The target is a cyclin-like domain-containing protein from Percomorphaceae, possibly a single domain of it: MAVHRGPSTKWLFTREQLENTPSRRCGIEADKELAYRQQAANLIQEIGQRLNVSQLIINTAIVYMHRFYMIHSFTKFNRNIISQTTLFLAAKVEEQPRKLEHVIKIAHAWINPQDPPLDTKSNVSKLSEVLRSLGLCQYIIF

The starting design is a nanobody of 113 residues: QVQLQESGGGLVQAGGSLRLSCAASGNIYTLDAIGWYRQAPGKEREFVAAIIDGVKISYADSVKGRFTISRDNAKNTVYLQMNSLKPEDTAVYYCASKYESYWGQGTQVTVSS

Backbone model:
Amino acid sequence: MAVHRGPSTKWLFTREQLENTPSRRCGIEADKELAYRQQAANLIQEIGQRLNVSQLIINTAIVYMHRFYMIHSFTKFNRNIISQTTLFLAAKVEEQPRKLEHVIKIAHAWINPQDPPLDTKSNVSKLSEVLRSLGLCQYIIF
Amino acid sequence: QVQLQESGGGLVQAGGSLRLSCAASGNIYTLDAIGWYRQAPGKEREFVAAIIDGVKISYADSVKGRFTISRDNAKNTVYLQMNSLKPEDTAVYYCASKYESYWGQGTQVTVSS
Repeated sequence: MAVHRGPSTKWLFTREQLENTPSRRCGIEADKELAYRQQAANLIQEIGQRLNVSQLIINTAIVYMHRFYMIHSFTKFNRNIISQTTLFLAAKVEEQPRKLEHVIKIAHAWINPQDPPLDTKSNVSKLSEVLRSLGLCQYIIF
Repeated sequence: QVQLQESGGGLVQAGGSLRLSCAASGNIYTLDAIGWYRQAPGKEREFVAAIIDGVKISYADSVKGRFTISRDNAKNTVYLQMNSLKPEDTAVYYCASKYESYWGQGTQVTVSS
């Protein structure tokens, strides 16, 4: 985790810090981590468009995703879940909230086009996973 | 309450064609993401085709090249055109709203050899 250096520089990183992320320390190579970050950003863009949120909200969610993965590893937190989590959070922070259940259902349909729509049991499981991830996100907003 | 209604099923000889329709009652963006699924007697429901936001189209391998999914925005209807039908295509066909988790009641397709 980056050393906390006060609010104005908290999310500014040296090149050395960017080369030693939690994911790198867990064995993910640099090119793979970049690919994962790009995939998560693309997913946030696609889901955000289908939620009809502003590009500001989409970009905010992408920033939150990048911040999250400066302190957590891709090996520990599924990028598809964190993409949904940061998008939900960004919409709430920008005071244009979307229902979490709607975010989850759109994401499921987009990620898994051959799967049936979420049933009640799977929806509850996905909701719980996103809610747990939200509990870890307070730090990344500030 | 939103309901999905399938139509267009029936009995057809092998090699024939049918077009299924999926229409929504109530409102409105229900058809933004539609999947077709089928269930033969004694088998689990399986994926057939999906159209998401009018642009992302997916087919099961078993139907590629024979089935075409499309959406007519003016009629607010999703179609499944089924060509070169085989006896193994015999099933109840369901449409489902993938964004809202609603299911139609199904339409029977029977392909005789």

Numbering runs sequentially along each chain, with no antibody scheme. The structures are computed, and each outcome reflects a predicted interface score, not a measured affinity.

The nanobody sits against the end of a target helix and the loop that follows it. In CDR3, K98 reaches the loop's backbone, Y99 lies on the target's I106 and A109, and S101 hydrogen-bonds to the backbone of target L118. In CDR2, I52 and K56 cover the target's W110 and P113, while D53 forms a salt bridge with target R50. Framework residues Y37, F47 and W103 line the target's loop from Q114 to P117. Every mutation is in the nanobody, and each step is made from the current lead, the best design so far.

What does Y59L+K98V do to the starting design? Y59 in CDR2 only grazes the target's Q114, whereas K98 rests on target A109 and P113 and hydrogen-bonds to the backbone of P113 and D115. The variant ranks far lower, and the model cannot place it with confidence. Valine is short and has no side-chain donor, so the loss of lysine's hydrogen bonds is the likelier cause, though Y59L may contribute.

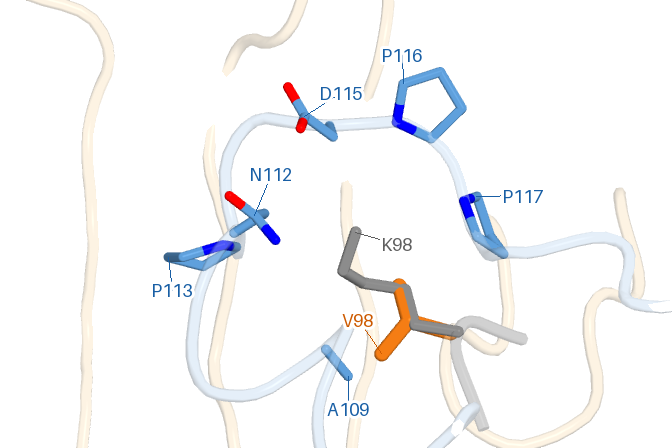
K98V is shown near target A109, P113 and D115, with the old side chain gray, the new one orange and target residues blue. Each close-up shows one of several predicted models, with close polar atoms joined by dashes; some don't hold up in repeat predictions, and the text doesn't count them.

How does Y29E+S97T compare? Y29 in CDR1 has no steady target contact, and S97 in CDR3 just brushes target P117. Predicted binding is essentially unchanged, so the starting design stays the current lead. E29 is also out of contact and T97 remains marginal, though the binder's Y59 gains a backbone hydrogen bond to target Q114. Both positions seem peripheral enough to tolerate these replacements.

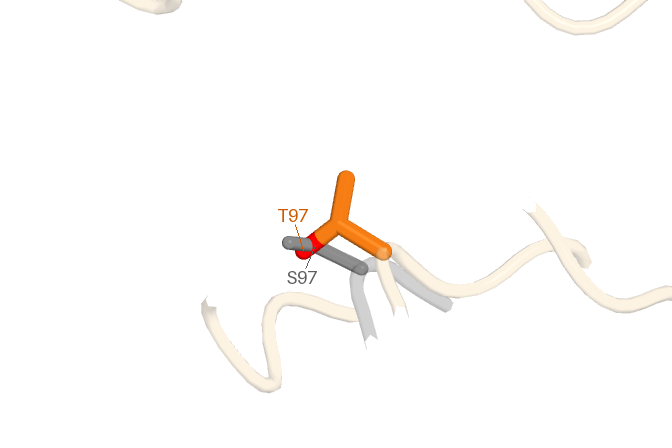
S97T is shown with no target residue close enough to draw.

What happens with K98R+E100Q in CDR3? K98 bonds to the backbone of the target's loop, and E100 lightly touches target K105. This pair underperforms badly in silico and yields no reliable pose. Arginine keeps the positive charge, but its broad, flat tip may not fit where lysine's compact amine does. Removing the negative charge near target K105 could also matter.

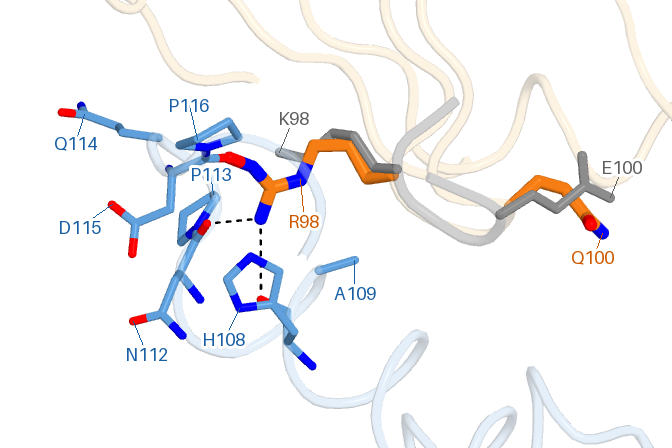
K98R and E100Q are shown with target H108, A109 and N112 through P116.

Where does S97K+Y99F land? S97 lies at the edge of target P117, and Y99 leans on target I106 and A109. It ranks about level with the current lead and is not kept. F99 retains both contacts and adds target R50, while K97 stays marginal. Elsewhere, the binder's S101 gains target K105 and K56 loses target P113. The ring at position 99 appears to do the work here, with little need for the hydroxyl.

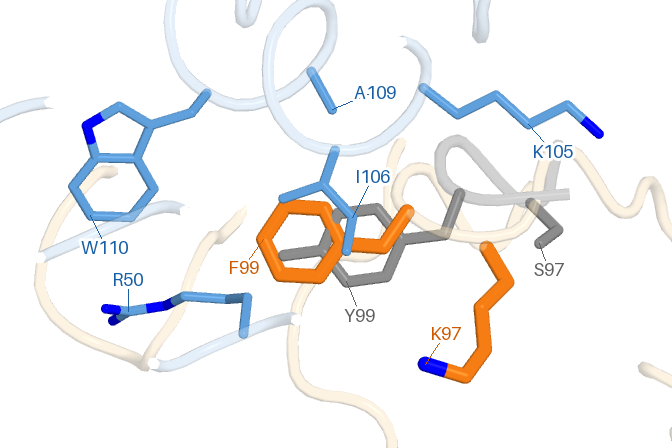
Y99F and S97K are shown with target R50, K105, I106, A109 and W110.

What follows from I52L+D53S in CDR2? I52 covers the target's W110 and P113, and D53 makes the salt bridge to target R50. The variant outperforms the start in silico and becomes the current lead. L52 settles against target A109 and W110, S53 only skims W110, and the binder's Y99 now reaches W110 too. Leucine's shape may let the nonpolar surfaces meet more closely, but neither mutation is tested alone. The design evidently manages without the salt bridge from position 53.

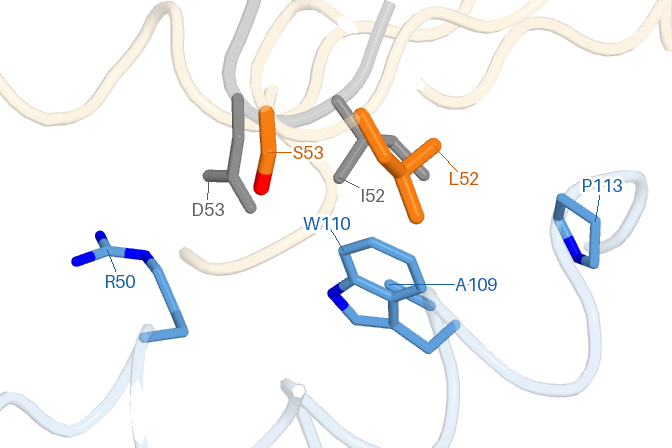
I52L and D53S are shown with target R50, A109, W110 and P113.

How does the new lead respond to A33G+S58Y? A33 in CDR1 makes no lasting target contact, and S58 in CDR2 sits against target P113. The result is superior by the score, so both mutations are carried forward. G33 remains out of contact, and Y58 lies on P113. The binder's S101 gains target K105, while L52 loses target A109 and both K56 and Y59 lose a hydrogen bond. Aromatic rings often pair well with proline, and glycine may let neighboring residues settle, but the contacts do not show which matters.

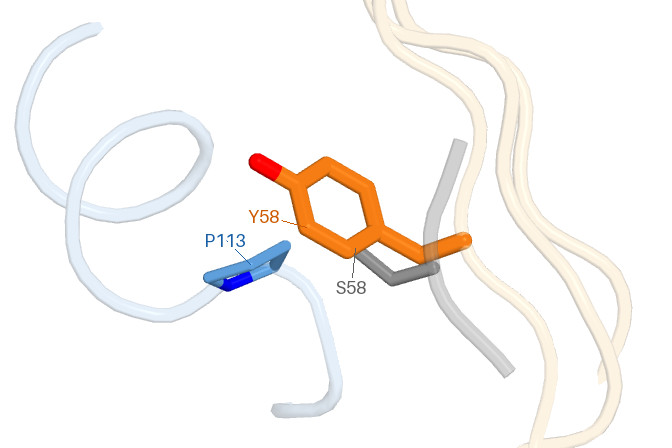
S58Y is shown beside target P113.

What is the effect of I34M+Y58S? I34 in CDR1 has no steady contact with the target, and Y58 rests on target P113. The score hardly moves, and the current lead stands. M34 is out of contact, the restored S58 hydrogen-bonds to target Q114, and the binder's Y99 loses target W110. A polar contact may make up for the missing ring, which cautions against crediting tyrosine alone for the previous gain.

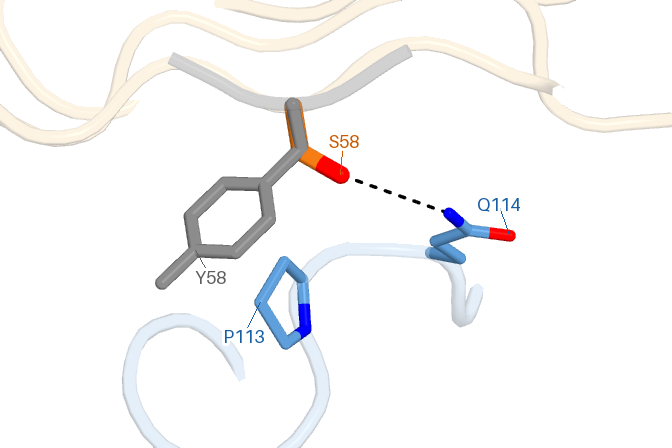
Y58S is shown with target P113 and Q114.

How does L52H+A96V fare? In the current lead, L52 lies on the target's W110 and P113, and A96 in CDR3 meets target P117. Predicted binding is much weaker. H52 still touches both residues, adds target A109 and makes a backbone hydrogen bond to target R50, and V96 stays on P117. Other hydrogen bonds appear, but the binder's Y37 loses P117 and Y99 loses W110. A polar ring may suit this nonpolar patch poorly, or valine may crowd the loop. Gaining hydrogen bonds does not ensure a higher rank.

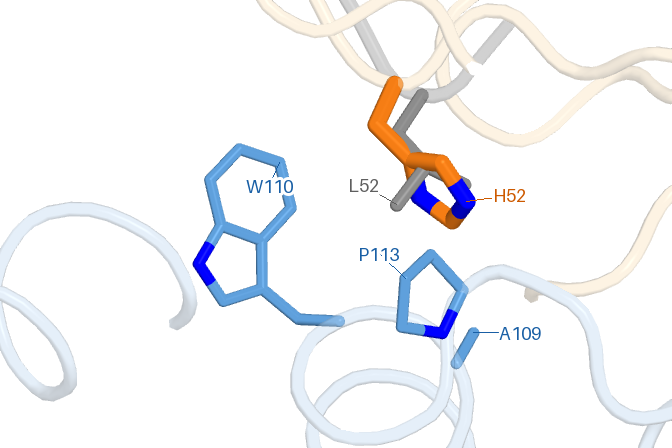
L52H is shown with target A109, W110 and P113.

What about L52M+S53I? L52 spans target W110 and P113, and S53 sits at the fringe of target R50 and W110. The variant is far inferior by the score. M52 touches only target A109, I53 takes up a place on W110, and the binder's E100 gains a salt bridge to R50. Leucine's hold on both W110 and P113 may be hard to replace, even with other hydrophobic side chains.

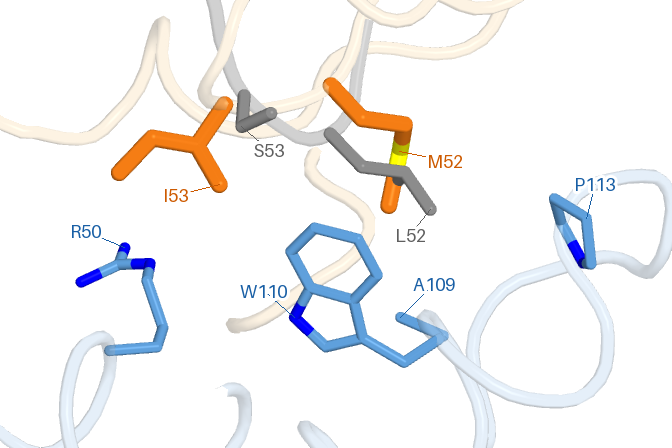
L52M and S53I are shown with target R50, A109, W110 and P113.

What comes of Y99G+S101E in CDR3? Y99 now contacts the target's R50, I106, A109 and W110, while S101 touches target K105 and bonds to the backbone of L118. This design ranks far below the current lead, with no dependable placement on the target. Glycine removes a broad packing surface and loosens the loop, and glutamate may be too long for serine's niche. Either could account for the drop.

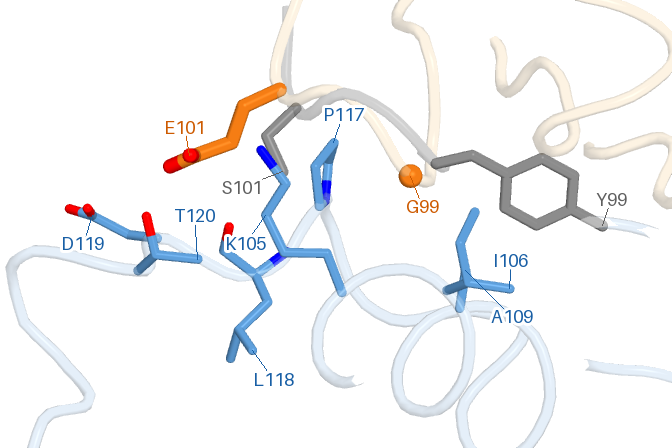
Y99G and S101E are shown with target K105, I106, A109 and P117 through T120.

How does L52P+S101M rank? L52 sits on target W110 and P113, and S101 lies between target K105 and L118. Predicted binding falls sharply, and the docking is too uncertain to read contacts from. Proline could distort the CDR2 backbone, while methionine is bulkier than serine and has no hydroxyl for hydrogen bonding. The two effects cannot be separated.

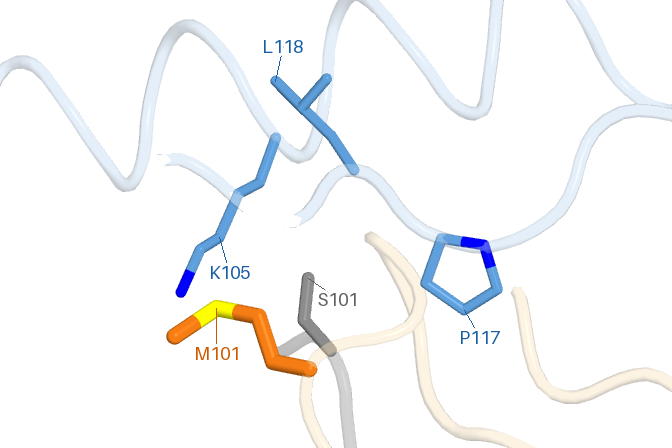
S101M is shown with target K105, P117 and L118, with the variant laid onto the earlier design's pose.

What does A50M+S53V bring to CDR2? The binder's A50 scarcely touches target P113, and S53 is in slight contact with target R50 and W110. The pair underperforms by a wide margin in silico. M50 presses on P113, V53 makes a backbone hydrogen bond to R50, and the binder's K98 gains contacts with target N112 and P117, but Y99 loses W110. The added bulk may shift the fit, although the contacts do not explain so large a drop.

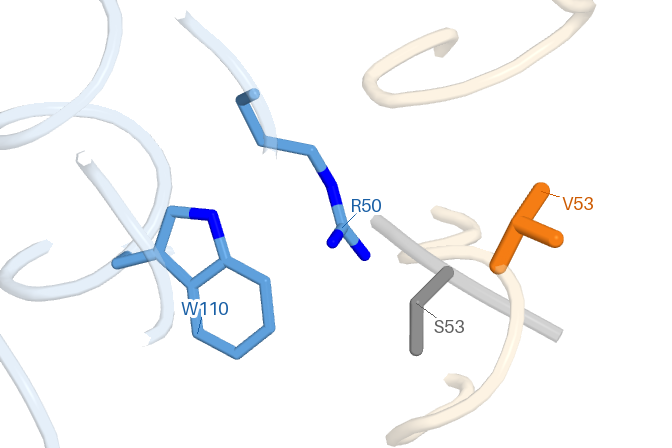
S53V is shown with target R50 and W110.

How does the interface take Y58D+A96E? Y58 and A96 each rest on a target proline, P113 and P117 respectively. The variant ranks much lower, and no convincing complex emerges. Both mutations put a negative charge against a nonpolar ring, where it would probably shed water without finding a partner. Which costs more is unresolved.

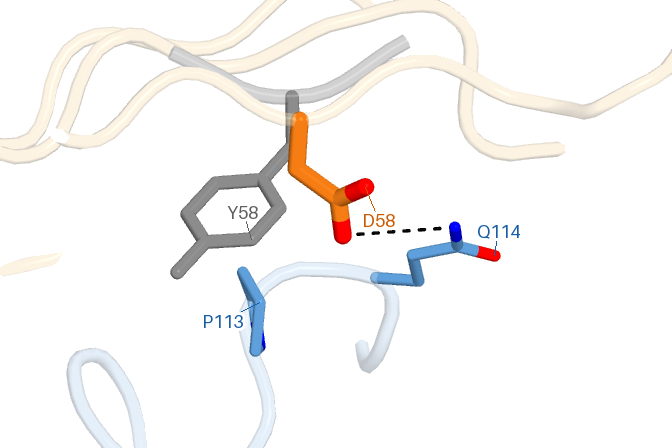
Y58D is shown with target P113 and Q114.

What results from K56M+Y58W in CDR2? K56 lies along target W110, and Y58 along target P113. Predicted binding is weaker than for the current lead. M56 and W58 keep the same partners, and the binder's Y99 gains a hydrogen bond to W110. The contacts offer no clear reason, but a more hydrophobic surface here is not enough to improve the score.

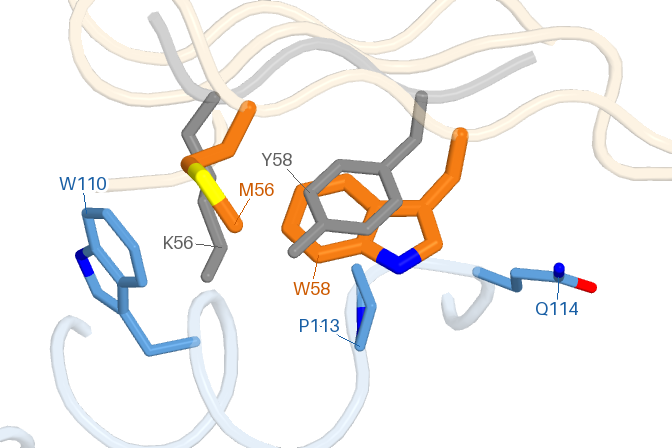
Y58W and K56M are shown with target W110, P113 and Q114.

Where does D32Y+S53D leave the design? In the current lead, D32 in CDR1 forms a salt bridge with target R50, while S53 only brushes R50 and W110. The variant is inferior by the score. Y32 has no steady contact. D53 takes over the salt bridge and touches W110, but it also sits near the target's negatively charged E46. That repulsion may make position 53 a poorer place than 32 from which to pair with R50.

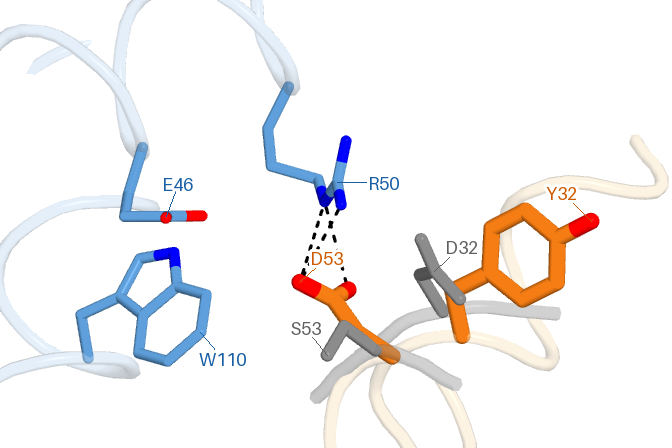
S53D and D32Y are shown with target E46, R50 and W110.

What happens with S53D+K98L? S53 is at the margin of target R50 and W110, and K98 lies on target A109 and P113 while bonding to the loop's backbone. Predicted binding is far weaker, and the pose becomes uncertain. Aspartate at 53 allowed a defined pose in both the start and the preceding step, so suspicion falls mainly on K98L. Leucine offers nonpolar bulk but cannot replace the amine's hydrogen bonds.

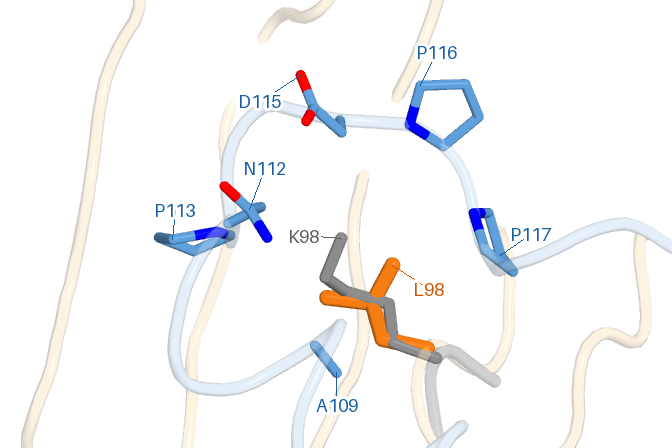
K98L is shown with target A109, N112, P113 and D115 through P117.

How does L52W+S97N perform? L52 contacts target W110 and P113, and S97 is barely within reach of target P117. It ranks far lower, and the model settles on no trustworthy arrangement. Position 97 accepted threonine and lysine earlier, so the likelier problem is a tryptophan too large for leucine's space, although asparagine is not tested separately.

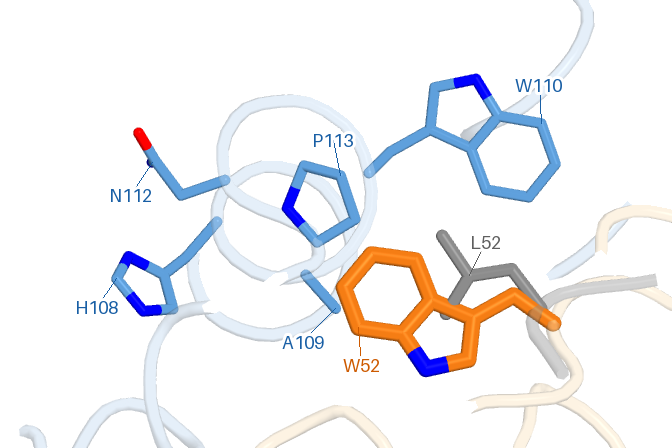
L52W is shown with target H108, A109, W110, N112 and P113, with the variant laid onto the earlier design's pose.

What does D32W+K56Y do? D32 pairs with target R50, and K56 lies against target W110. The design underperforms the current lead heavily in silico. W32 rests on R50 without a salt bridge, and Y56 stays on W110. As with D32Y, losing the charge pair is a plausible cost, and a rigid ring at 56 may add to it.

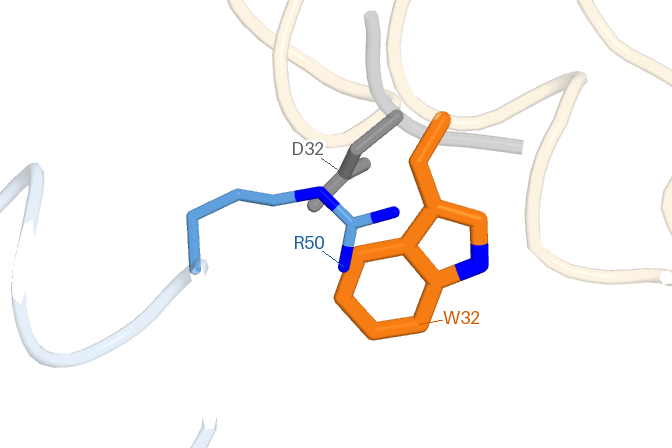
D32W is shown beside target R50.

The best design overall carries A33G+I52L+D53S+S58Y. It ranks far higher than the start, and its predicted interface is moderately confident.

Its sequence is: QVQLQESGGGLVQAGGSLRLSCAASGNIYTLDGIGWYRQAPGKEREFVAAILSGVKIYYADSVKGRFTISRDNAKNTVYLQMNSLKPEDTAVYYCASKYESYWGQGTQVTVSS

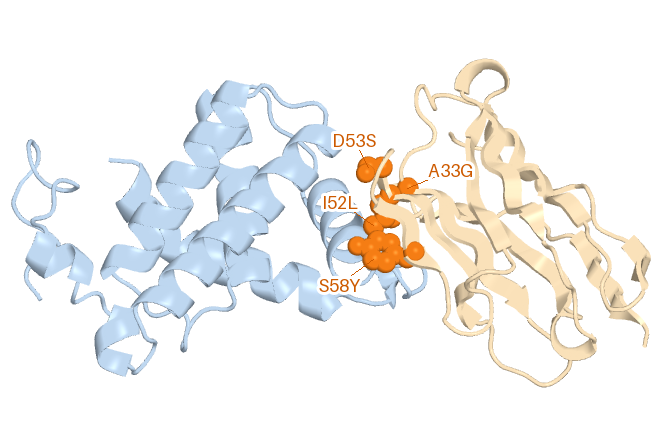
The whole final complex is shown with the target pale blue, the binder pale orange and the side chains that differ from the start as orange spheres.

For this target, the predictions favor a binder that covers the nonpolar patch of I106, A109, W110 and P113 while hydrogen-bonding to the backbone of the adjoining loop. On the nanobody, that means lysine at 98, an aromatic ring at 99 and a medium, branched hydrophobe such as leucine at 52. Small residues suit 96 and 101, with serine at 101 reaching the backbone of target L118. The unmutated framework residues Y37, F47 and W103 cradle the target's Q114 through P117. Aspartate at 32 pairs with target R50, alongside a neutral serine at 53, and the best design also has glycine at 33 and lysine at 56. Position 58 accepts tyrosine or serine, and 29, 34 and 97 show some tolerance.

The predictions disfavor replacing K98, even with arginine, stripping the ring from 99, and putting polar, oversized or backbone-constraining residues at 52. They also argue against extra bulk at 50, 53, 96 and 101, and against acids facing the target's prolines or E46. Because the mutations come in pairs, these preferences are inferences, best supported where several steps agree.